# A nanobody against ribosomal protein uL22c

The target was uL22c from the diatom Nitzschia, a protein of the chloroplast ribosome's large subunit. Its site was a mostly helical surface, with an adjoining loop, where aromatic and aliphatic side chains lay among charged ones.

Target sequence: MKKLKKSTFTIKYIKMSPYKLRRVANQLKNCSYKQALKILEFSSYRAAFPLWKTLNSFVSNIIYQQNIKVDNIFIEQIFINEGPKQKKFRIASRGRIHKILKSTSHITMTLKYNI

Starting nanobody: QVQLVESGGGLVQAGDSLRLSCAASGRTLTYYSDGWFRQALGKEREFVAVISEITGSTYYTDSVKGRFTISRDNAKNTVYLQMNSLKPEDTAVYYCARLRGPARFYKEFRGAYDYWGQGTQVTVSS

Modelled complex:
């Protein structure tokens, strides 16, 4: 009997707003790894790249540790949390400095697979 | 860990055809996209073509559309660039590269190519 396992991974401080990441990430729930990559490749949103990079990194950890086939990995859960905002300063008109807050995000995925 | 080795370069006449090969060796854990870049003497390295392993989607720079075809043989772990109707301006060192990202973002994520070959010279004389 095959044994079901789950692994949860988080990457923090992605320099993109949670809103932009969520609109793509929500399409990946309950997809196989292969289906998720196809969705990300055909997506027109810029958020597809950090999600692709993150997903491949997490899957690589599983394949390396468990020696399983890539087609046996599924995304059970994915969610995006708001990270700290980064302060940025620009020189505005008349030499004034004004503060800009840039969003960051934390990506969490739970991947399920059979050994 | 991945090594990319280009072959098939050489000296040809304008209008000739040439096929470049990029053989990959080493451990590949995930899906990827493979592409070709070229660098003419005194110029910046420029994108030529890319193919996705998982979807088969291909993308080309405008100057080579209709003349160059990228393809992949998964059994041989090899990517090909068929170059037809060659012009003197195609003269360059051609590099194979591996992208860990969606192939459609090839321009936006130039720094995402993790592995590069050593290059093969293509020279097209008048």
């Amino acid at each position: 009997m095959k044994k079901l396992k789950k692994s949860t991974f988080t990457i923090k401080y992605i320099k993109m707003s949670p809103y932009k990441l969520r609109r793509v990430a929500n399409q990946l729930k309950n997809c196989s790894y292969k289906q998720a990559l196809k969705i990300l490749e055909f997506s027109s949103y810029r958020a597809a790249f950090p999600l692709w990079k993150t997903l491949n990194s997490f899957v690589s950890n599983i394949i390396y540790q468990q020696n399983i086939k890539v087609d046996n990995i599924f995304i059970e859960q994915i969610f995006i949390n708001e990270g700290p905002k980064q302060k940025k300063f620009r020189i505005a008109s008349r030499g004034r400095i004004h503060k800009i807050l840039k969003s960051t995000s934390h990506i969490t995925m739970t991947l399920k697979y059979n050994i | 860990q991945v090594q990319l080795v280009e072959s098939g370069g050489g000296l040809v006449q304008a209008g000739d055809s040439l096929r470049l090969s990029c053989a990959a060796s080493g451990r590949t854990l995930t899906y990827y996209s493979d592409g070709w870049f070229r660098q003419a003497l005194g110029k910046e390295r420029e994108f030529v073509a890319v193919i996705s392993e998982i979807t088969g989607s291909t993308y080309y720079t405008d100057s080579v559309k209709g003349r160059f075809t990228i393809s992949r043989d998964n059994a041989k772990n090899t990517v090909y660039l068929q170059m037809n109707s060659l012009k003197p301006e195609d003269t360059a060192v051609y590099y194979c590269a591996r992208l860990r990202g969606p192939a459609r973002f090839y321009k936006e994520f130039r720094g995402a190519y993790d592995y590069w070959g050593q290059g093969t010279q293509v020279t097209v004389s008048s």

Numbering runs sequentially along each chain, without an antibody scheme. All structures and binding effects were computed rather than measured, and may be mistaken. Each mutant was built from, and compared with, the best design so far: the incumbent. Swaps are always in the binder, and the residues they touch are the target's.

## The Glu41 edge and the CDR1 patch

The first mutant combined Ser52Glu, Thr55Tyr and Phe109Val. The binder's Ser52 and Thr55, in CDR2, had hydrogen-bonded to the target's Glu41, with Thr55 also against Phe42, while Phe109 in CDR3 lay on Phe49. The binding prediction was much weaker than the incumbent's. No reliable pose emerged. A carboxylate facing Glu41 was a plausible liability, though the swaps could not be separated.

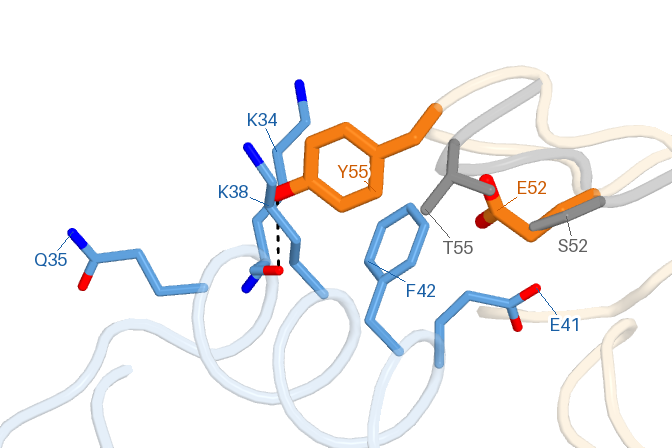
Thr55Tyr and Ser52Glu near the target's Lys38, Glu41 and Phe42, with old side chains gray, new ones orange and target residues blue. Throughout, dashed lines are the polar contacts of just the one model drawn; the description keeps to bonds found in a majority of the models.

Next came Thr30Asp, Ser52Thr and Glu108Arg. Thr30 in CDR1 had rested on Asn56 and Ser60, Ser52 had bonded to Glu41, and Glu108 had formed a salt bridge with Arg46. What these swaps did, in the model, was sharply reduce binding. The binder could not be placed with confidence. Turning the salt bridge into a meeting of positive charges may have contributed.

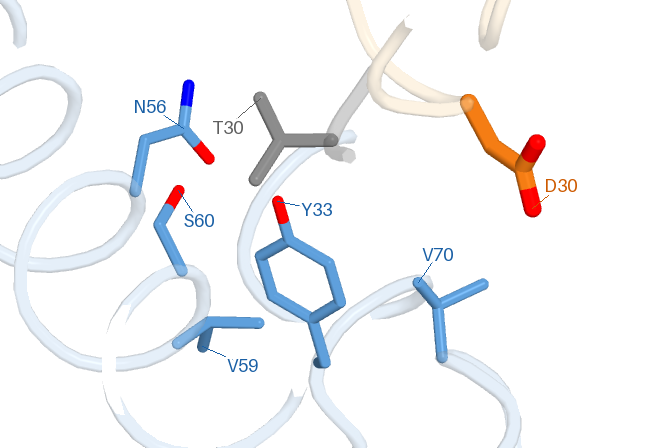
Thr30Asp, laid onto the earlier pose, near the target's Tyr33, Asn56, Val59 and Ser60.

Tyr31Phe removed the hydroxyl from a ring that lay against Tyr33, Leu37 and Val70 and hydrogen-bonded to Asp71. Were it adopted, the target was expected to be held more weakly. The ring kept its neighbours but lost the Asp71 bond, which seemed to matter in this version of the interface.

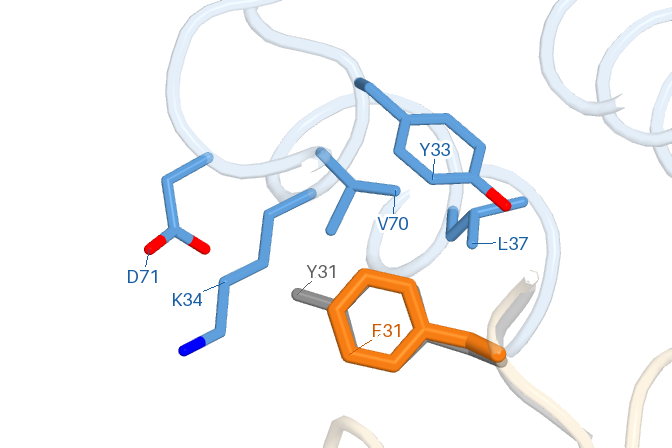
Tyr31Phe among the target's Tyr33, Leu37, Val70 and Asp71.

Ser52His replaced the small CDR2 hydroxyl that bonded to Glu41. In this mutant, predicted recognition of the target was far poorer than the incumbent's, and no dependable pose was found. Glutamate and threonine here had also appeared in mutants predicted to bind far worse, suggesting room for little more than serine, although only histidine was tested alone.

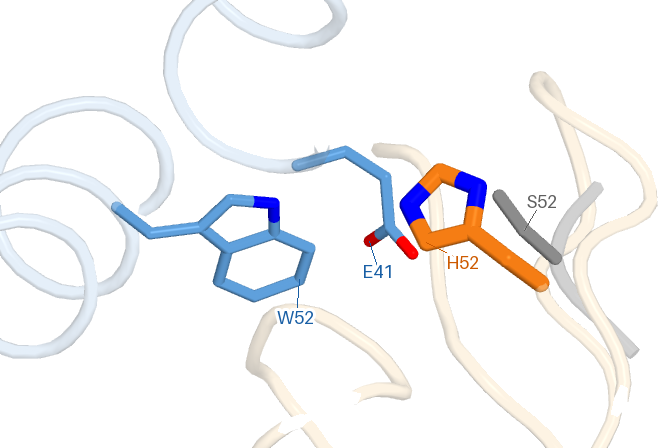
Ser52His beside the target's Glu41 and Trp52.

Thr30Leu put a larger, nonpolar side chain where threonine had touched Asn56 and Ser60. With it, the binder appeared in the model to bind about as tightly. Leucine kept Asn56 and exchanged Ser60 for Val59, while the binder's Thr55 lost its bond to Glu41. The gains and losses may have cancelled.

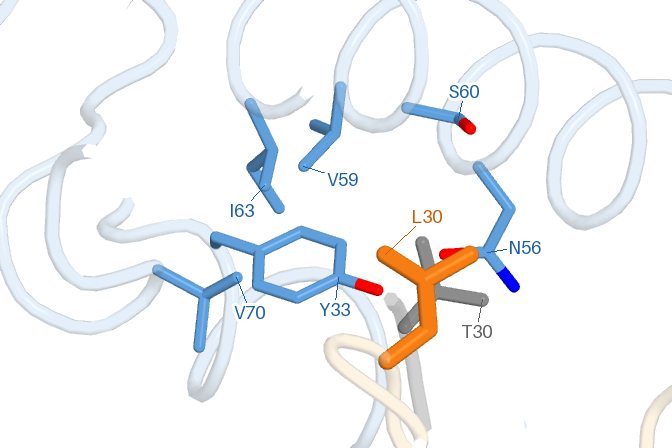
Thr30Leu near the target's Asn56, Val59 and Ser60.

## CDR3 and the loop at Ser43

Ala103Pro changed a CDR3 residue that only grazed Glu41. This mutant's computed binding was weaker than the incumbent's. Proline settled against Glu41 and the binder's Thr55 reached Lys38, but Thr55 left Phe42 and Ala112 left Phe49. A second proline directly after Pro102 may have restricted the loop unhelpfully.

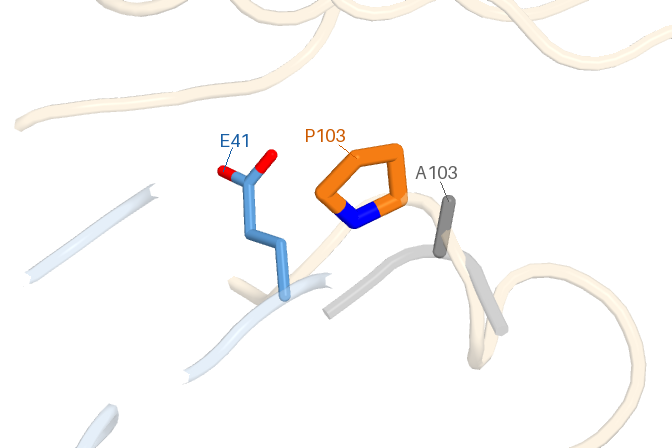
Ala103Pro beside the target's Glu41.

Ala103Pro was then paired with Gly101Arg, at a glycine that just brushed Phe49 and Trp52. The predicted verdict was weakened binding. Arginine lay on Phe49 and proline on Glu41, while the binder's Tyr31 traded Tyr33 and Val70 for Trp52 and Asn56. Whatever arginine contributed, it did not appear to make up for the proline.

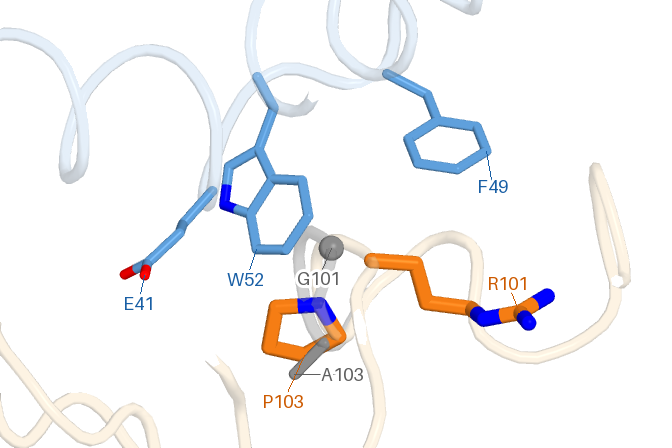
Gly101Arg and Ala103Pro near the target's Glu41, Phe49 and Trp52.

Arg104Tyr replaced an arginine that leaned on Glu41 and hydrogen-bonded to the backbone of Ser43. Its modelled effect was to reduce binding. Tyrosine lay against Glu41 and Phe42 without that bond, and the binder's Phe105 moved from Ala48 to Ser43 and Ser44. Arginine's long reach and hydrogen-bond donors probably suited the target's loop backbone better.

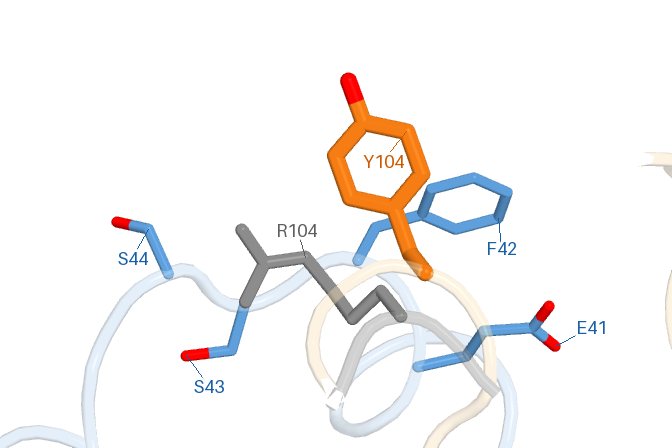
Arg104Tyr beside the target's Glu41, Phe42, Ser43 and Ser44.

Arg104Glu reversed the charge at the same contact with Glu41 and Ser43. With this swap adopted, the target was predicted to be held more weakly, and the pose became uncertain. Glutamate could not donate to a backbone carbonyl, and Glu41 may also have repelled it.

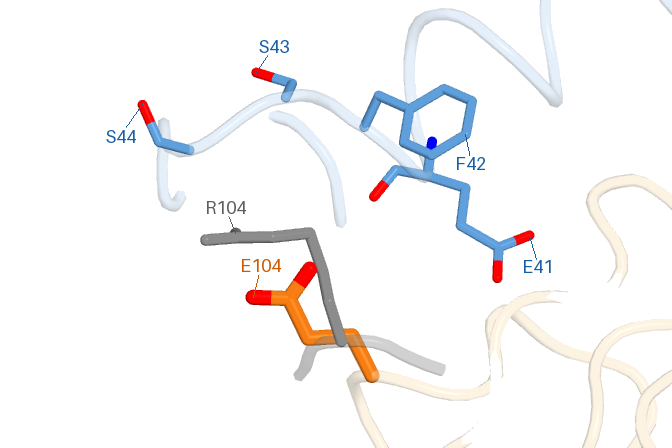
Arg104Glu near the target's Glu41, Phe42, Ser43 and Ser44.

Tyr31Trp, Gly101Ser and Arg104Thr came together. Tyr31 had occupied the patch at Tyr33, Leu37 and Val70, Gly101 had skimmed Phe49 and Trp52, and Arg104 had reached Glu41 and Ser43. Computed recognition was far poorer than the incumbent's, without a trustworthy pose. Losing the arginine was again suspect, though tryptophan might also have crowded its patch.

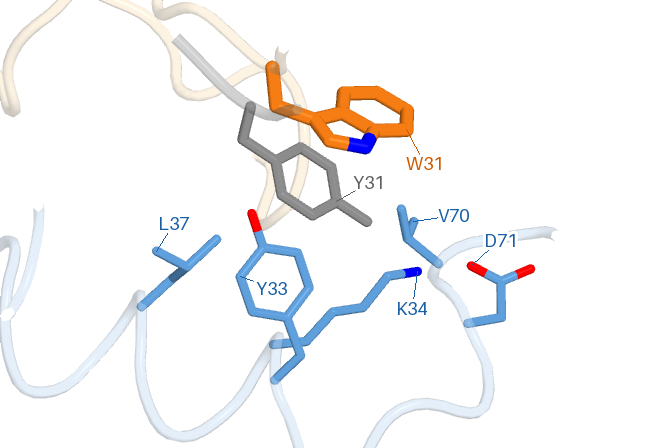
Tyr31Trp among the target's Tyr33, Leu37, Val70 and Asp71.

## The helical face from Phe49 to Ser60

Arg100Asn shortened a CDR3 residue that made only glancing contact with Phe49 and Trp52. With it, the binder was predicted to bind more tightly, and this mutant became the incumbent. Asparagine hydrogen-bonded to the target's Trp52 and Asn56, its compact amide apparently fitting where arginine had not. The binder's Thr30 also reached Val59, the backbone of Tyr31 bonded to Tyr33, and Arg104 moved its backbone partner from Ser43 to Phe42.

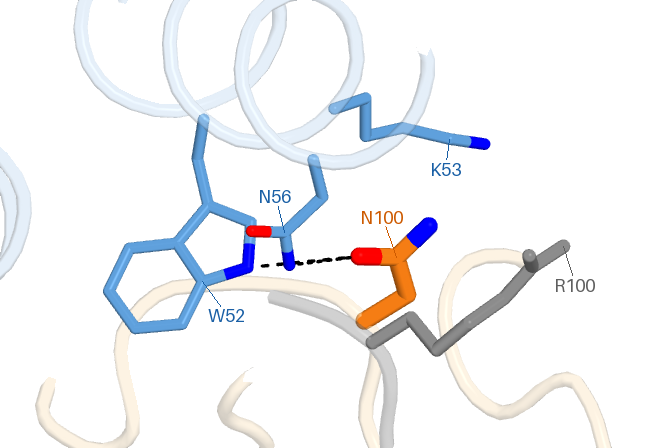
Arg100Asn beside the target's Trp52, Lys53 and Asn56.

Arg27Asn, Gly101Met and Phe109Ile followed. Arg27 in CDR1 had no lasting contact, Gly101 lightly touched Phe49 and Trp52, and Phe109 rested on Arg46 and Phe49. This mutant's predicted binding was weaker than the incumbent's. Methionine reached Trp52, but neither Asn27 nor Ile109 held the target, and the binder's Thr30 lost Asn56 and Val59. A long side chain at 101 may have displaced CDR1, though that was not tested alone.

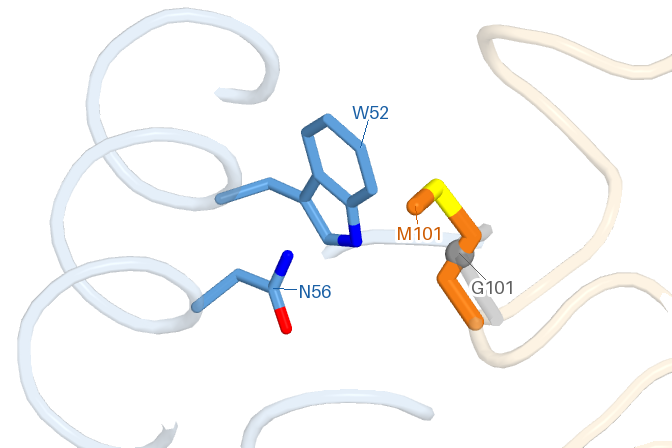
Gly101Met near the target's Trp52 and Asn56, with the old binder laid onto the new pose.

Thr30Val and Tyr31Phe each removed a CDR1 hydroxyl. Thr30 by now touched Tyr33, Asn56, Val59 and Ser60, while Tyr31 lay against Tyr33, Leu37 and Val70, its backbone bonded to Tyr33 and Asn56. The prediction was improved binding, and both swaps were carried forward. Valine kept threonine's contacts, and phenylalanine kept tyrosine's while adding Lys34. Tyr31 had no longer been bonding to Asp71 in the incumbent, so its hydroxyl was perhaps cheaper to lose than before. Neither swap could be credited separately.

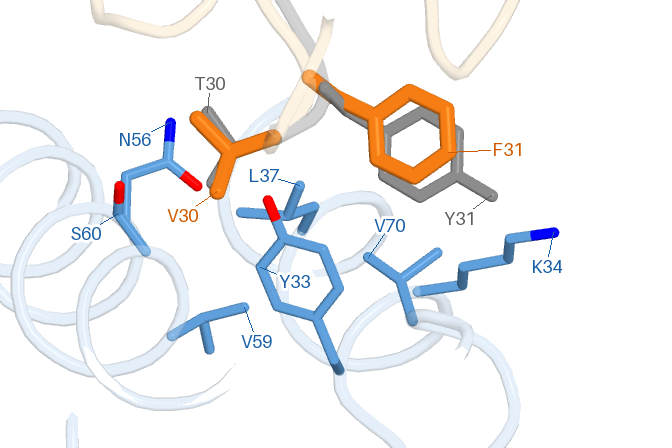
Tyr31Phe and Thr30Val against the target's Tyr33, Lys34, Leu37, Asn56 and Val59.

The next mutant carried Ile54Val, Gly101Ala and Phe109Ser. Ile54 in CDR2 had touched Lys34, Leu37 and Lys38, Gly101 had grazed Phe49 and Trp52, and Phe109 had lain on Phe49. Together they boosted computed binding, giving a new incumbent. Valine kept Leu37 and Lys38, alanine met Phe49, and serine made no lasting contact. The binder's Phe105 and Glu108 also closed on Phe49 as Pro102 left it, and Arg104 bonded to the backbone of Tyr45. CDR3 may have found a better seat around Phe49, though no single swap could claim that.

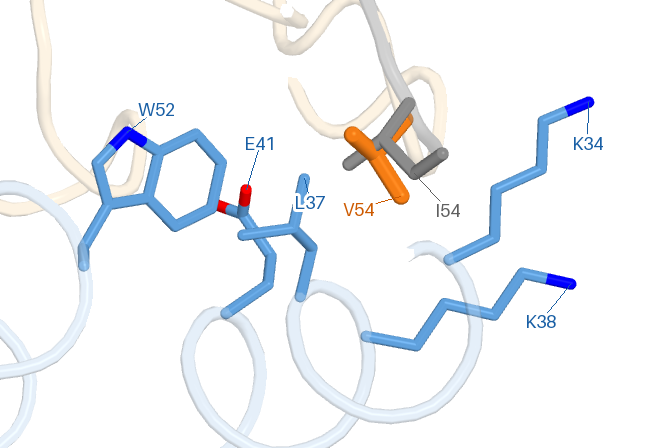
Ile54Val near the target's Lys34, Leu37 and Lys38.

Tyr32Met altered a CDR1 residue that scarcely reached Trp52. Were it adopted, the target was expected to be held far more weakly. Methionine made no steady contact, the pose shifted, and the binder's Val30 lost Tyr33, Asn56 and Val59. The tyrosine's own slight contact did not explain this; its ring may have braced the binder's loops.

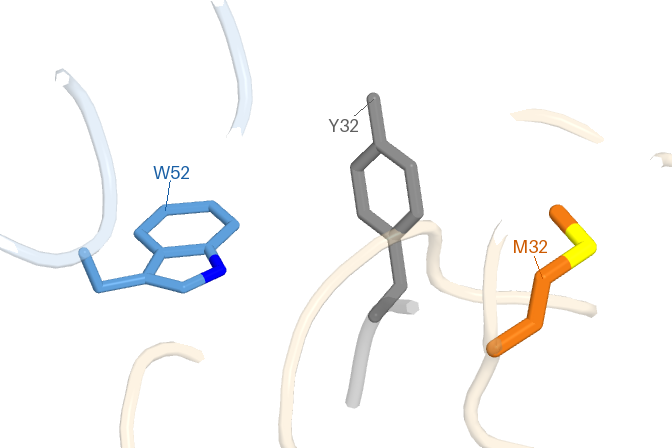
Tyr32Met beside the target's Trp52.

Phe31Tyr, Ser57Tyr and Asn100Tyr were tried together. Phe31 had sat among Tyr33, Lys34, Leu37 and Val70, Ser57 in CDR2 had brushed Glu41 and Phe42, and Asn100 had bonded to Trp52 and Asn56. Predicted recognition was far poorer than the incumbent's. Tyr31 regained the Asp71 bond and Tyr57 stayed peripheral, but Tyr100 managed only a backbone bond to Trp52, and the binder's Ser52 let go of Glu41. Losing the amide at 100 was a likely contributor.

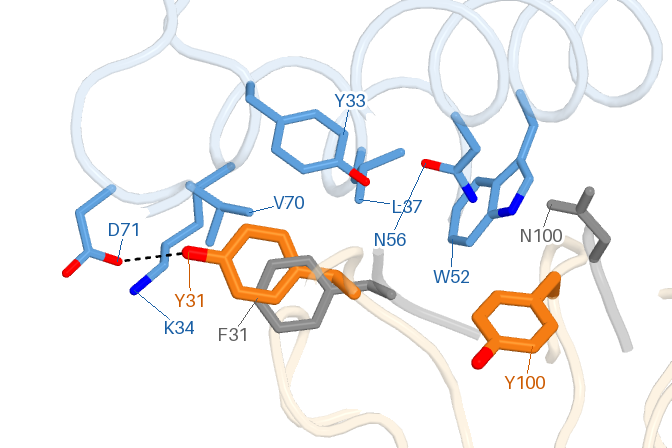
Phe31Tyr and Asn100Tyr near the target's Tyr33, Trp52, Asn56 and Asp71.

Val30Asn and Asn100Ile replaced the valine against Tyr33, Asn56, Val59 and Ser60, and the amide bonded to Trp52 and Asn56. With them, the modelled binder appeared to bind far less tightly. Asn30 hydrogen-bonded to Tyr33 and Asn56, but Ile100 hardly met the target, and the binder's Phe31 lost its backbone bonds. New polar contacts at 30 apparently could not replace those lost.

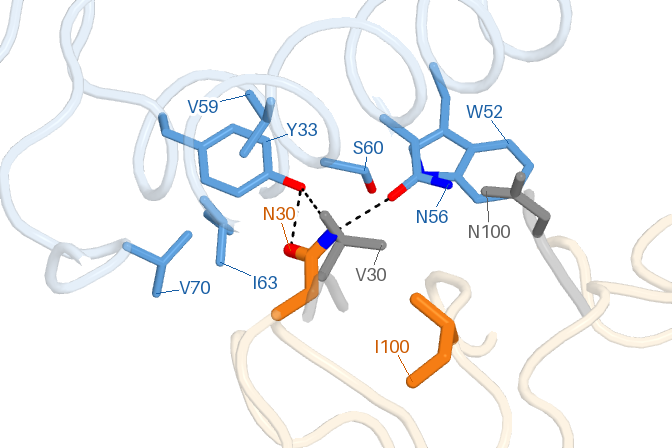
Val30Asn and Asn100Ile near the target's Tyr33, Trp52, Asn56 and Ile63.

Asn100Leu exchanged only the residue bonded to Trp52 and Asn56, for a nonpolar one of similar size. This mutant's predicted binding was far weaker than the incumbent's. Leucine merely skimmed those partners, while the binder's Val30 lost Val59 and Ala101 lost Phe49. Taken with arginine, tyrosine and isoleucine, this suggested that the position needed a short side chain able to hydrogen-bond.

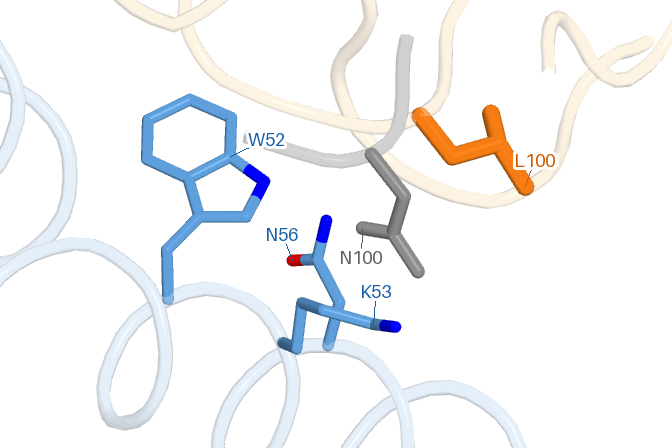
Asn100Leu beside the target's Trp52, Lys53 and Asn56.

## The whole interface

The best design carried Thr30Val, Tyr31Phe, Ile54Val, Arg100Asn, Gly101Ala and Phe109Ser. It had a confidently modelled interface and was predicted to bind far better than the starting nanobody.

Final sequence: QVQLVESGGGLVQAGDSLRLSCAASGRTLVFYSDGWFRQALGKEREFVAVISEVTGSTYYTDSVKGRFTISRDNAKNTVYLQMNSLKPEDTAVYYCARLNAPARFYKESRGAYDYWGQGTQVTVSS

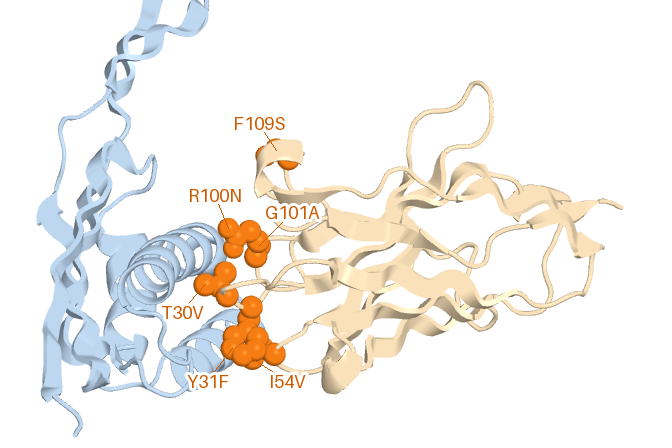
The final complex, with the target pale blue, the binder pale orange and side chains that differ from the start as orange spheres.

The predictions favored a binder with asparagine at 100, bonded to the target's Trp52 and Asn56, and arginine at 104, reaching the loop backbone at Ser43 and Tyr45. They favored serine at 52 facing Glu41, and retained Glu108 opposite Arg46. Nonpolar contact came from Val30 and Phe31 around the target's Tyr33, Val54 on Leu37, and Ala101 and Phe105 on Phe49, although the swaps among these succeeded only in combination. They disfavored nonpolar or bulky residues at 100, larger ones at 52, proline at 103, and replacing either Arg104 or the binder's Tyr32, which mattered despite hardly touching the target.